Researcher: The target is an ATP-binding protein from Acinetobacter: MIKKTLATVMMISALGFSSMTFAATLQQNMQALGKNYKAFNQTNNAAEANKALDNMRAAATDAKKVKLKGRGDASAPTSTQLYDQLIAQIDKTQALVKGGHLDHAKMEGKKIAEIRDQGHKIYQ

The starting nanobody, numbered sequentially along its chain, is: QVQLVESGGGLVQPGGSLRLSCAASGFTFSGSFMTWVRQAPGKGPEWIAVIYQSNVDHRTDSTKGRFTISRDNAKNTLYLQMTSLKPEDTALYYCAKLVFKGGKWSIDYRGPGTQVTVSS

Predicted starting complex, target first:
């Protein structure tokens, strides 16, 4: 009788998992930004708020690498300009969190959503 | 306290089908980017697909069209439906939660994996 017990593949190596990464797509960066914006508004914990803002900044910085085609409106900001505004607003909001002003940070953070919504209207 | 536990692996003949499940606990599953990763003997790990809400990003061309990632947020469960299995699909399959670091995805937590063996 042959035991076709699969010899448990103990050749599972730790190779690559802890260092395994891949680049986010533009859509994934926008999803990460939206997810973390929600988390920022829902938390009353400064460390969680900082983490959410860090993640938003990383998503916006990566998304900025892709220049979006406008719809011919020369008066509209470019996608690069919008991402720069977004990053600056995230940084301003985060400074308030780090300064111990979480409630003020949440009010200032509403401007993050305004810039995102402006971008959706222009480049959606 | 994060837990991911895969199940549904086993021995299957070429052309067969399997459905892998991953039970998640200790985090907000419905708000997380989730993935299946496999590692075959003698090969590096491969990203199969990433899912967030209903959005799927299939990462490995050789499994596209044969493997389908899905989730049930009410049951905190991630799935991988595998069809038309080939010997080359023999691997340890891991469920993982992703974290965003510096514009890239990396694995935050993973389960111990479930073995899939495709053999006559």
């Amino acid at each position: 009788m042959i035991k076709k017990t699969l010899a448990t593949v103990m050749m599972i190596s730790a190779l690559g998992f802890s260092s395994m990464t891949f680049a986010a797509t533009l859509q994934q960066n926008m999803q990460a930004l939206g997810k973390n914006y929600k988390a920022f508004n829902q938390t009353n914990n400064a460390a969680e708020a900082n983490k959410a803002l860090d993640n938003m900044r990383a998503a916006a910085t990566d998304a900025k690498k892709v220049k979006l085609k406008g719809r011919g409106d020369a008066s509209a900001p470019t996608s690069t300009q919008l991402y720069d505004q977004l990053i600056a607003q995230i940084d301003k909001t985060q400074a308030l969190v780090k300064g111990g002003h979480l409630d003020h940070a949440k009010m200032e953070g509403k401007k993050i959503a305004e810039i995102r919504d402006q971008g959706h209207k222009i480049y959606q | 306290q994060v837990q991911l536990v895969e199940s549904g692996g086993g021995l299957v003949q070429p052309g067969g089908s399997l459905r892998l499940s991953c039970a998640a606990s200790g985090f907000t599953f419905s708000g997380s980017f989730m993935t299946w990763v496999r590692q075959a003997p003698g090969k590096g790990p491969e990203w199969i697909a990433v899912i967030y809400q209903s959005n799927v990003d299939h990462r490995t061309d050789s499994t596209k069209g044969r493997f389908t990632i899905s989730r049930d947020n009410a049951k905190n469960t991630l799935y991988l439906q595998m069809t038309s299995l080939k010997p080359e699909d023999t691997a340890l399959y891991y469920c993982a939660k992703l974290v965003f670091k510096g514009g890239k995805w990396s694995i935050d937590y993973r389960g111990p994996g479930t073995q899939v063996t495709v053999s006559s």

Modeller: All structures and binding outcomes here are computed, and none has been checked by experiment.

Researcher: The first round gives the binder threonine in place of Ser32 in CDR1 and tyrosine in place of Gly103 in CDR3. What happens?

Modeller: The pair is predicted to weaken binding. Ser32 only grazes the target's Lys35, and Gly103 its Ala23, Ala24, Ala58 and Asp62. The variant cannot be placed reliably, so contacts cannot show which substitution is responsible.

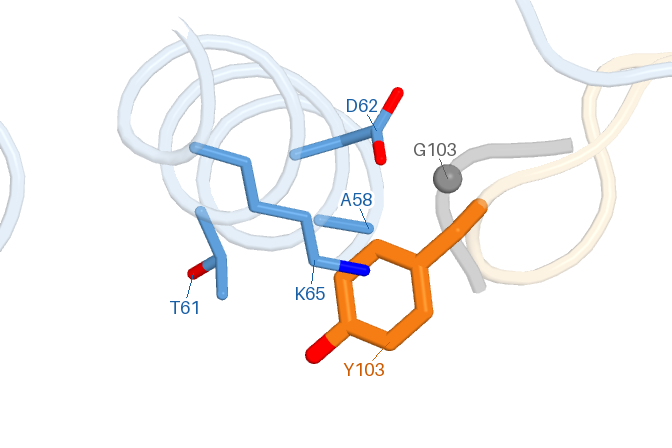
Tyrosine in place of Gly103, with the old residue gray, the new one orange, and target Ala58, Thr61, Asp62 and Lys65 blue. The close-ups each come from a single predicted structure, whose polar contacts are dashed; the text counts only contacts that most of the models share.

Researcher: What about histidine in place of Tyr52 in CDR2, with aspartate in place of Ser106 in CDR3?

Modeller: That is also predicted to weaken binding. Tyr52 rests against target Gln31 and Lys35, while Ser106 skims target Met20 and Thr21. A smaller ring or an added charge could be costly, but there is no dependable structure to tell.

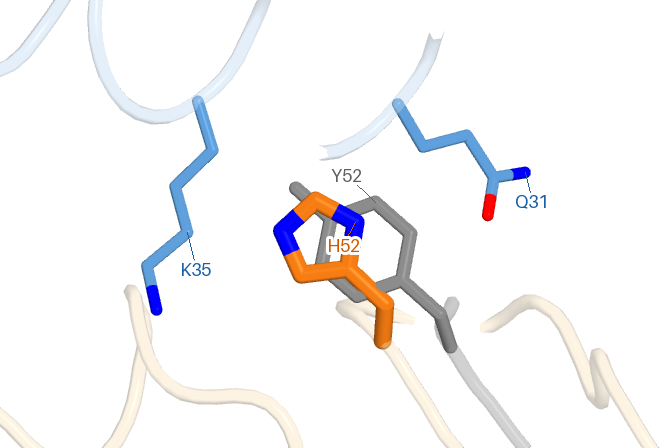
Histidine in place of Tyr52, beside target Gln31 and Lys35.

Researcher: And phenylalanine in place of Trp105 in CDR3?

Modeller: It is predicted to strengthen binding greatly, and this variant becomes the parent sequence. Both residues make a backbone hydrogen bond with target Phe22 and lie against Phe22 and Ala24. Tryptophan's hydrogen bond to target Gln28 gives way to packing, which suggests that a compact nonpolar ring fits this spot better.

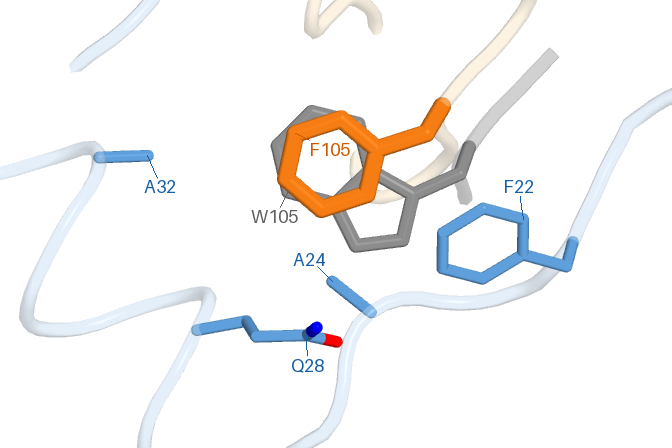
Phenylalanine in place of Trp105, among target Phe22, Ala24, Gln28 and Ala32.

Researcher: Staying in CDR3, how do tyrosine in place of Phe100 and serine in place of Lys101 fare?

Modeller: Together they are predicted to strengthen binding, so both enter the parent sequence. The ring still meets target Ala32 and Ala59, and tyrosine adds hydrogen bonds to target Asn29 and the Ala59 backbone. Neither residue at binder position 101 touches the target consistently. The hydroxyl is a plausible cause, although the substitutions are not separated.

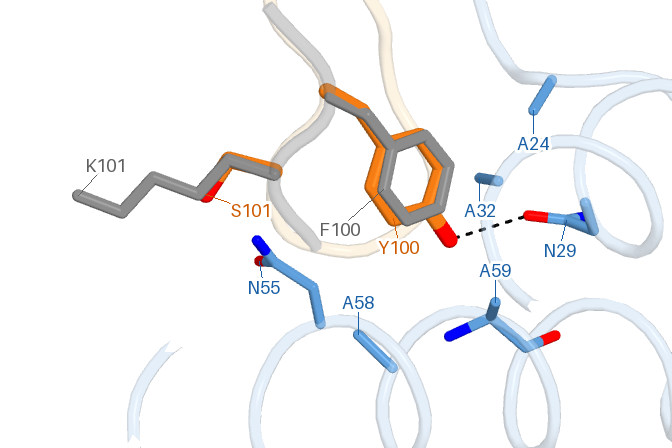
Tyrosine in place of Phe100 and serine in place of Lys101, with target Ala24, Asn29, Ala32, Asn55, Ala58 and Ala59.

Researcher: Next is alanine in place of Gly31 in CDR1, with methionine in place of Arg59 in CDR2.

Modeller: Predicted binding stays about level, and neither is kept. Binder position 31 bonds to target Lys35 through its backbone, which alanine can also do. Methionine leans on target Phe22 as arginine does, so that contact seems not to need a charge.

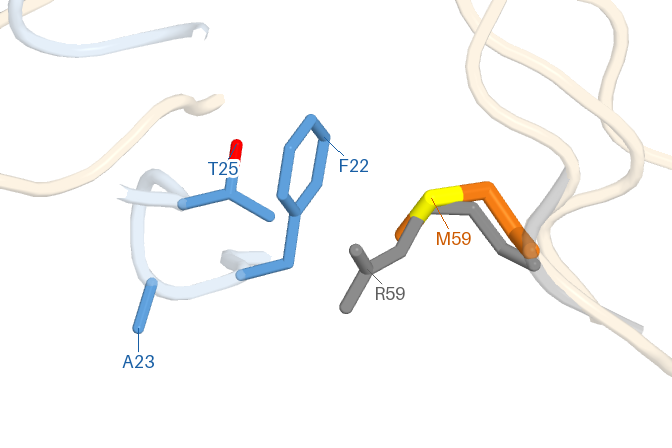
Methionine in place of Arg59, near target Phe22, Ala23 and Thr25.

Researcher: What does glutamine in place of Tyr52 do alone?

Modeller: It is predicted to weaken binding sharply. The ring that covers target Gln31 and Lys35 is gone, and no trustworthy arrangement of the complex emerges. A flexible polar chain probably cannot replace that broad, flat surface.

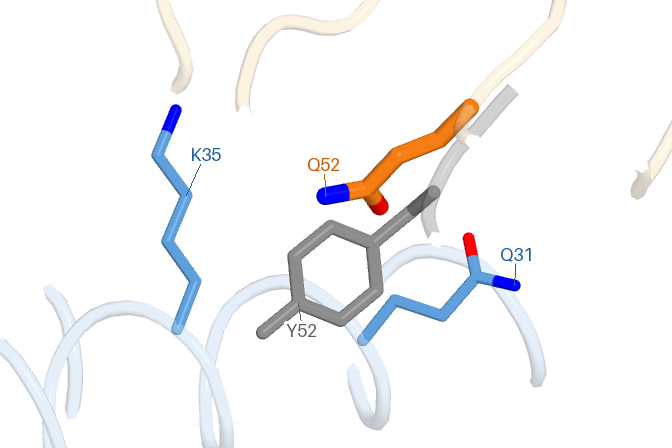
Glutamine in place of Tyr52, beside target Gln31 and Lys35.

Researcher: And leucine in place of the binder's Asn55, in CDR2?

Modeller: Little change in binding is predicted, so the parent sequence stands. Asparagine's hydrogen bond to target Gln27 disappears, leucine only brushes Gln27 and Gln31, and binder Phe33 loses touch with target Ala32. That hydrogen bond appears dispensable.

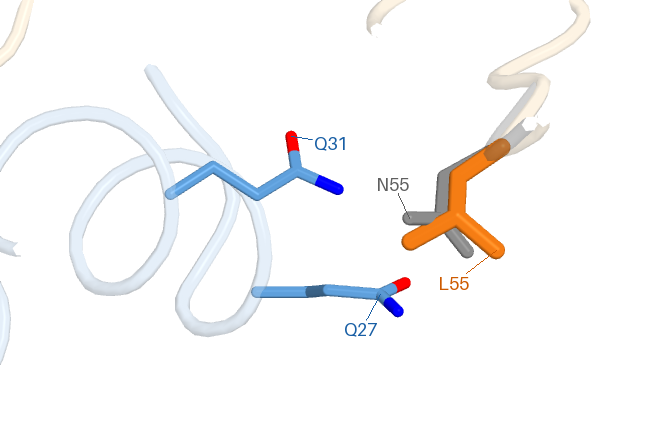
Leucine in place of binder Asn55, near target Gln27 and Gln31.

Researcher: How about methionine in place of Ser106?

Modeller: Modelled binding is much the same, and serine stays. The longer chain settles against target Thr21, which serine hardly reaches, while binder Phe33 again parts from target Ala32. The extra contact brings no evident net benefit.

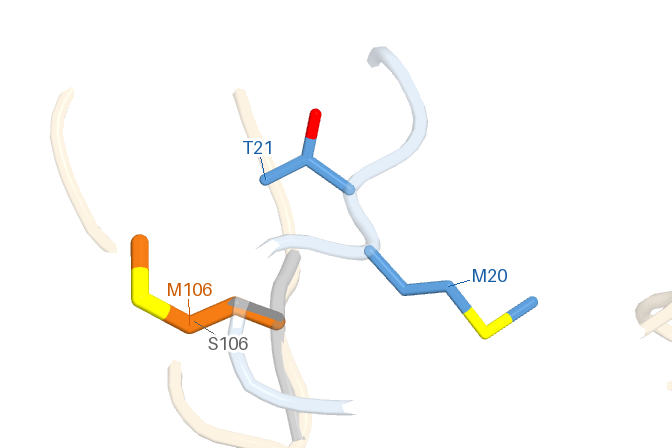
Methionine in place of Ser106, near target Met20 and Thr21, with the old binder laid onto the new pose.

Researcher: What follows from histidine in place of Leu98 in CDR3?

Modeller: This substitution is predicted to weaken binding severely. Leucine presses against target Phe22, whereas histidine holds no lasting contact. Binder Lys104 gains contact with target Thr21, but binder Trp47 loses it, and binder Phe33 leaves target Ala32. A polar ring probably suits the hydrophobic surroundings of Phe22 poorly.

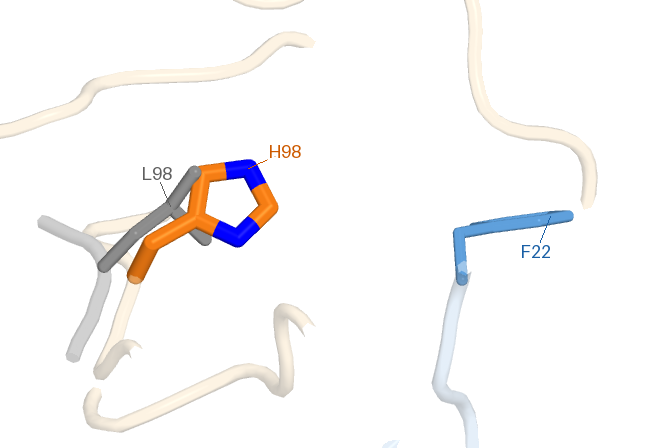
Histidine in place of Leu98, beside target Phe22.

Researcher: And serine in place of Tyr52?

Modeller: Serine is predicted to weaken binding by a wide margin, and the binder's placement becomes uncertain. It is presumably too short to span target Gln31 and Lys35 as tyrosine does.

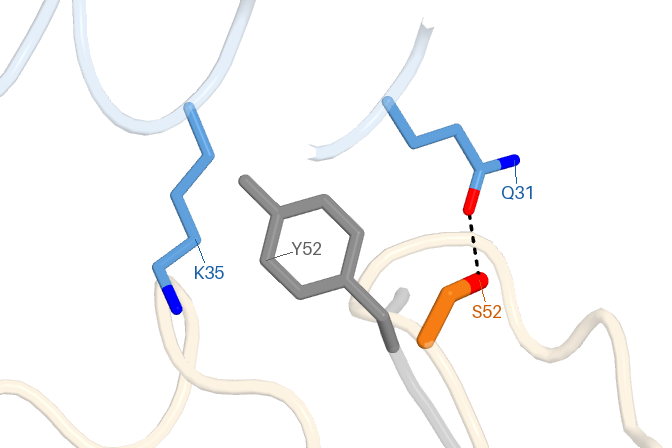
Serine in place of Tyr52, beside target Gln31 and Lys35.

Researcher: Suppose the binder has phenylalanine in place of both Tyr52 and Tyr100.

Modeller: Removing both hydroxyls is predicted to weaken binding greatly. Phe52 retains the contacts with target Gln31 and Lys35. Phe100 lies against target Ala24, Ala32 and Ala59, but cannot hydrogen-bond to Asn29 or the Ala59 backbone. Binder Lys104 also gains contact with target Phe22. The lost bonds point toward position 100, though a cost at 52 cannot be excluded.

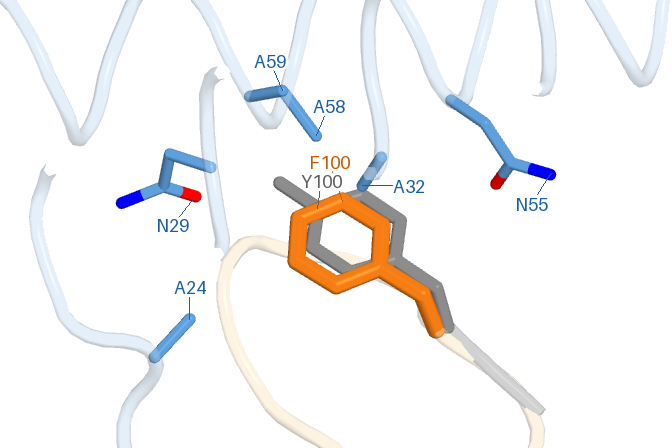
Phenylalanine in place of Tyr100, with target Ala24, Asn29, Ala32, Asn55, Ala58 and Ala59.

Researcher: What about proline in place of Gly103?

Modeller: Proline is predicted to strengthen binding and joins the parent sequence. It preserves the backbone hydrogen bond with target Ala24 and adds contact with target Asp62. The backbones of binder Tyr100 and Gly102 now bond to target Asn55, although binder Val37 loses target Phe17. Proline restricts backbone motion, so it may hold CDR3 in a suitable shape.

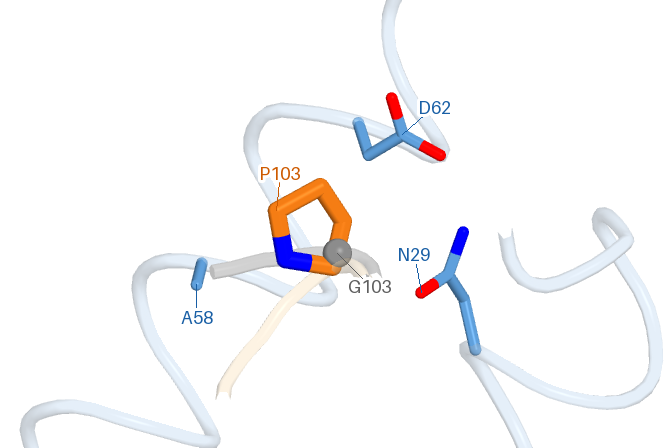
Proline in place of Gly103, near target Asn29, Ala58 and Asp62.

Researcher: This round puts leucine in place of both Lys104 and Ser106 in CDR3. What is the effect?

Modeller: Expected binding hardly moves, and neither is carried forward. Glancing contacts become closer ones, with Leu104 against target Thr21 and Ala23 and Leu106 against Thr21. Binder Val37 and Ile107 also pick up target Phe17. The contacts do not explain why this brings no gain.

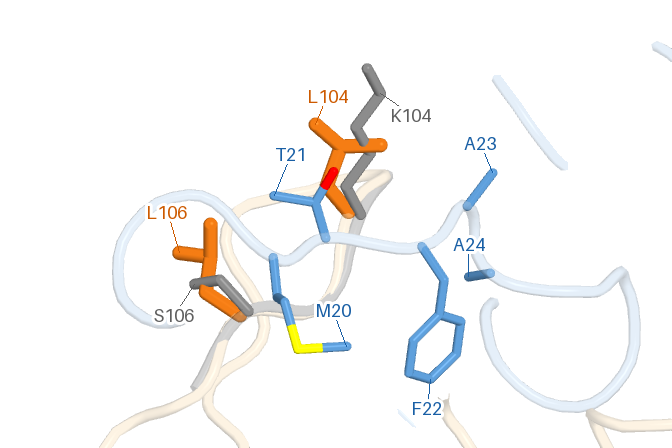
Leucine in place of Lys104 and Ser106, along target Met20 through Ala24.

Researcher: And glycine in place of Val50 in CDR2, with arginine in place of Lys104?

Modeller: The combination is predicted to weaken binding. Glycine gives up valine's contact with target Phe22, while arginine hydrogen-bonds to target Thr21 and lies along Thr21, Phe22 and Ala23. Contacts around target Gln28 rearrange, and binder Tyr100 loses its bond to target Asn55. Uncovering Phe22 may outweigh the new bonds, but neither substitution is tested alone.

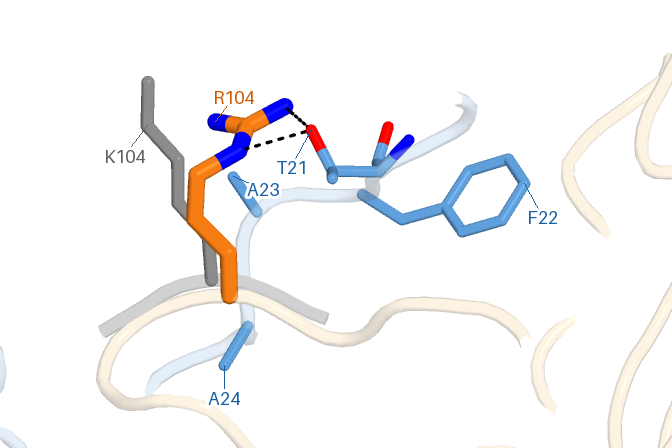
Arginine in place of Lys104, along target Thr21 through Ala24.

Researcher: How does valine in place of Pro103 compare?

Modeller: It is predicted to weaken binding. Valine keeps the bond to target Ala24 and the contact with Asp62, and even reaches Ala58. However, hydrogen bonds from binder Tyr100 to target Ala59 and from binder Gly102 to target Asn55 vanish. This fits the idea that proline helps by shaping the loop.

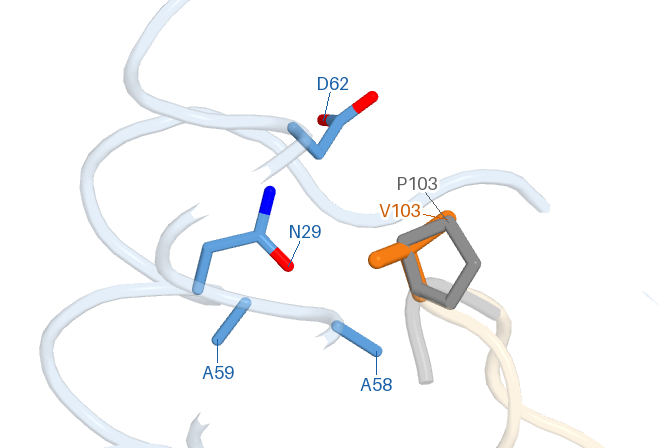
Valine in place of Pro103, near target Asn29, Ala58, Ala59 and Asp62.

Researcher: What if aspartate in place of Gly31 accompanies serine in place of Tyr52?

Modeller: These are predicted to weaken binding. Asp31 keeps the backbone bond to target Lys35 and adds a salt bridge with Lys38. Ser52 hydrogen-bonds to target Gln31 but lacks the ring's packing. Binder Val37 and Ile107 gain hydrophobic contacts, while Tyr100 loses its bond to target Asn55. The gains apparently cannot make up for the missing ring.

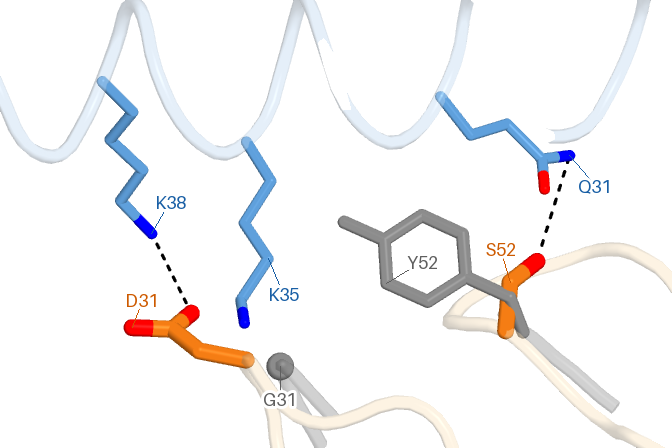
Aspartate in place of Gly31 and serine in place of Tyr52, with target Gln31, Lys35 and Lys38.

Researcher: And glutamate in place of Pro103, with tyrosine in place of Phe105?

Modeller: They are predicted to weaken binding drastically. Glu103 forms a salt bridge with target Lys65 but sits near the similarly charged Asp62, and binder Tyr100 and Gly102 lose their bonds to target Asn55. Tyr105 trades packing against target Gln28 for a hydrogen bond to its backbone. Repulsion, a looser loop and the added hydroxyl could each contribute.

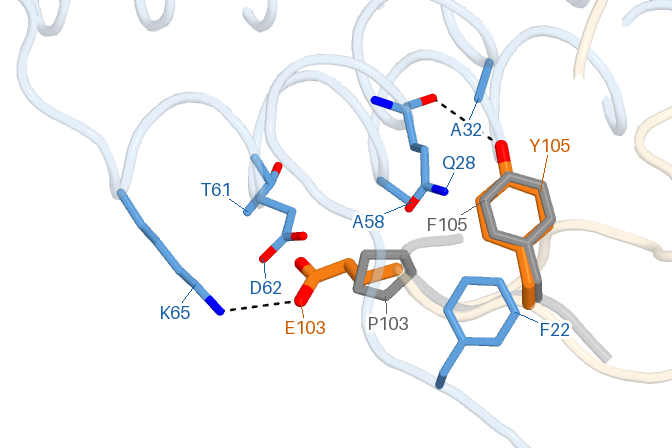
Glutamate in place of Pro103 and tyrosine in place of Phe105, with target Phe22, Gln28, Ala32, Ala58, Thr61, Asp62 and Lys65.

Researcher: Which variant ranks highest overall?

Modeller: The one with phenylalanine in place of Trp105, tyrosine in place of Phe100, serine in place of Lys101 and proline in place of Gly103. Together these are predicted to strengthen binding greatly over the start, with a confidently modelled interface. Its sequence is: QVQLVESGGGLVQPGGSLRLSCAASGFTFSGSFMTWVRQAPGKGPEWIAVIYQSNVDHRTDSTKGRFTISRDNAKNTLYLQMTSLKPEDTALYYCAKLVYSGPKFSIDYRGPGTQVTVSS

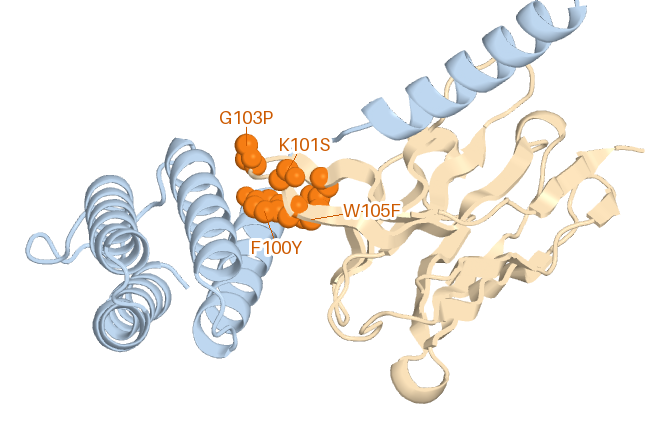
The whole final complex, with the target pale blue, the binder pale orange and side chains that differ from the start as orange spheres.

Researcher: So what does this target want from a binder?

Modeller: The predictions favor nonpolar cover around target Phe22, from binder Phe105, Leu98 and probably Val50. Framework Trp47 also meets Phe22, and Val37, Pro45, Tyr94 and Arg110 cover target Phe17 or Met20, though none of these is varied.

Against the target's helices, they favor a ring at binder position 52, where tyrosine spans target Gln31 and Lys35, and tyrosine at 100, bonding to target Asn29 and the Ala59 backbone. Proline is preferred at binder position 103, probably because it steadies CDR3.

They disfavor histidine at binder position 98, small or flexible polar residues at 52, tryptophan at 105 and possibly a negative charge beside target Asp62. Extra hydrophobic contact from binder positions 104 and 106 adds little, and new hydrogen bonds or salt bridges do not rescue variants that give up central packing or the proline.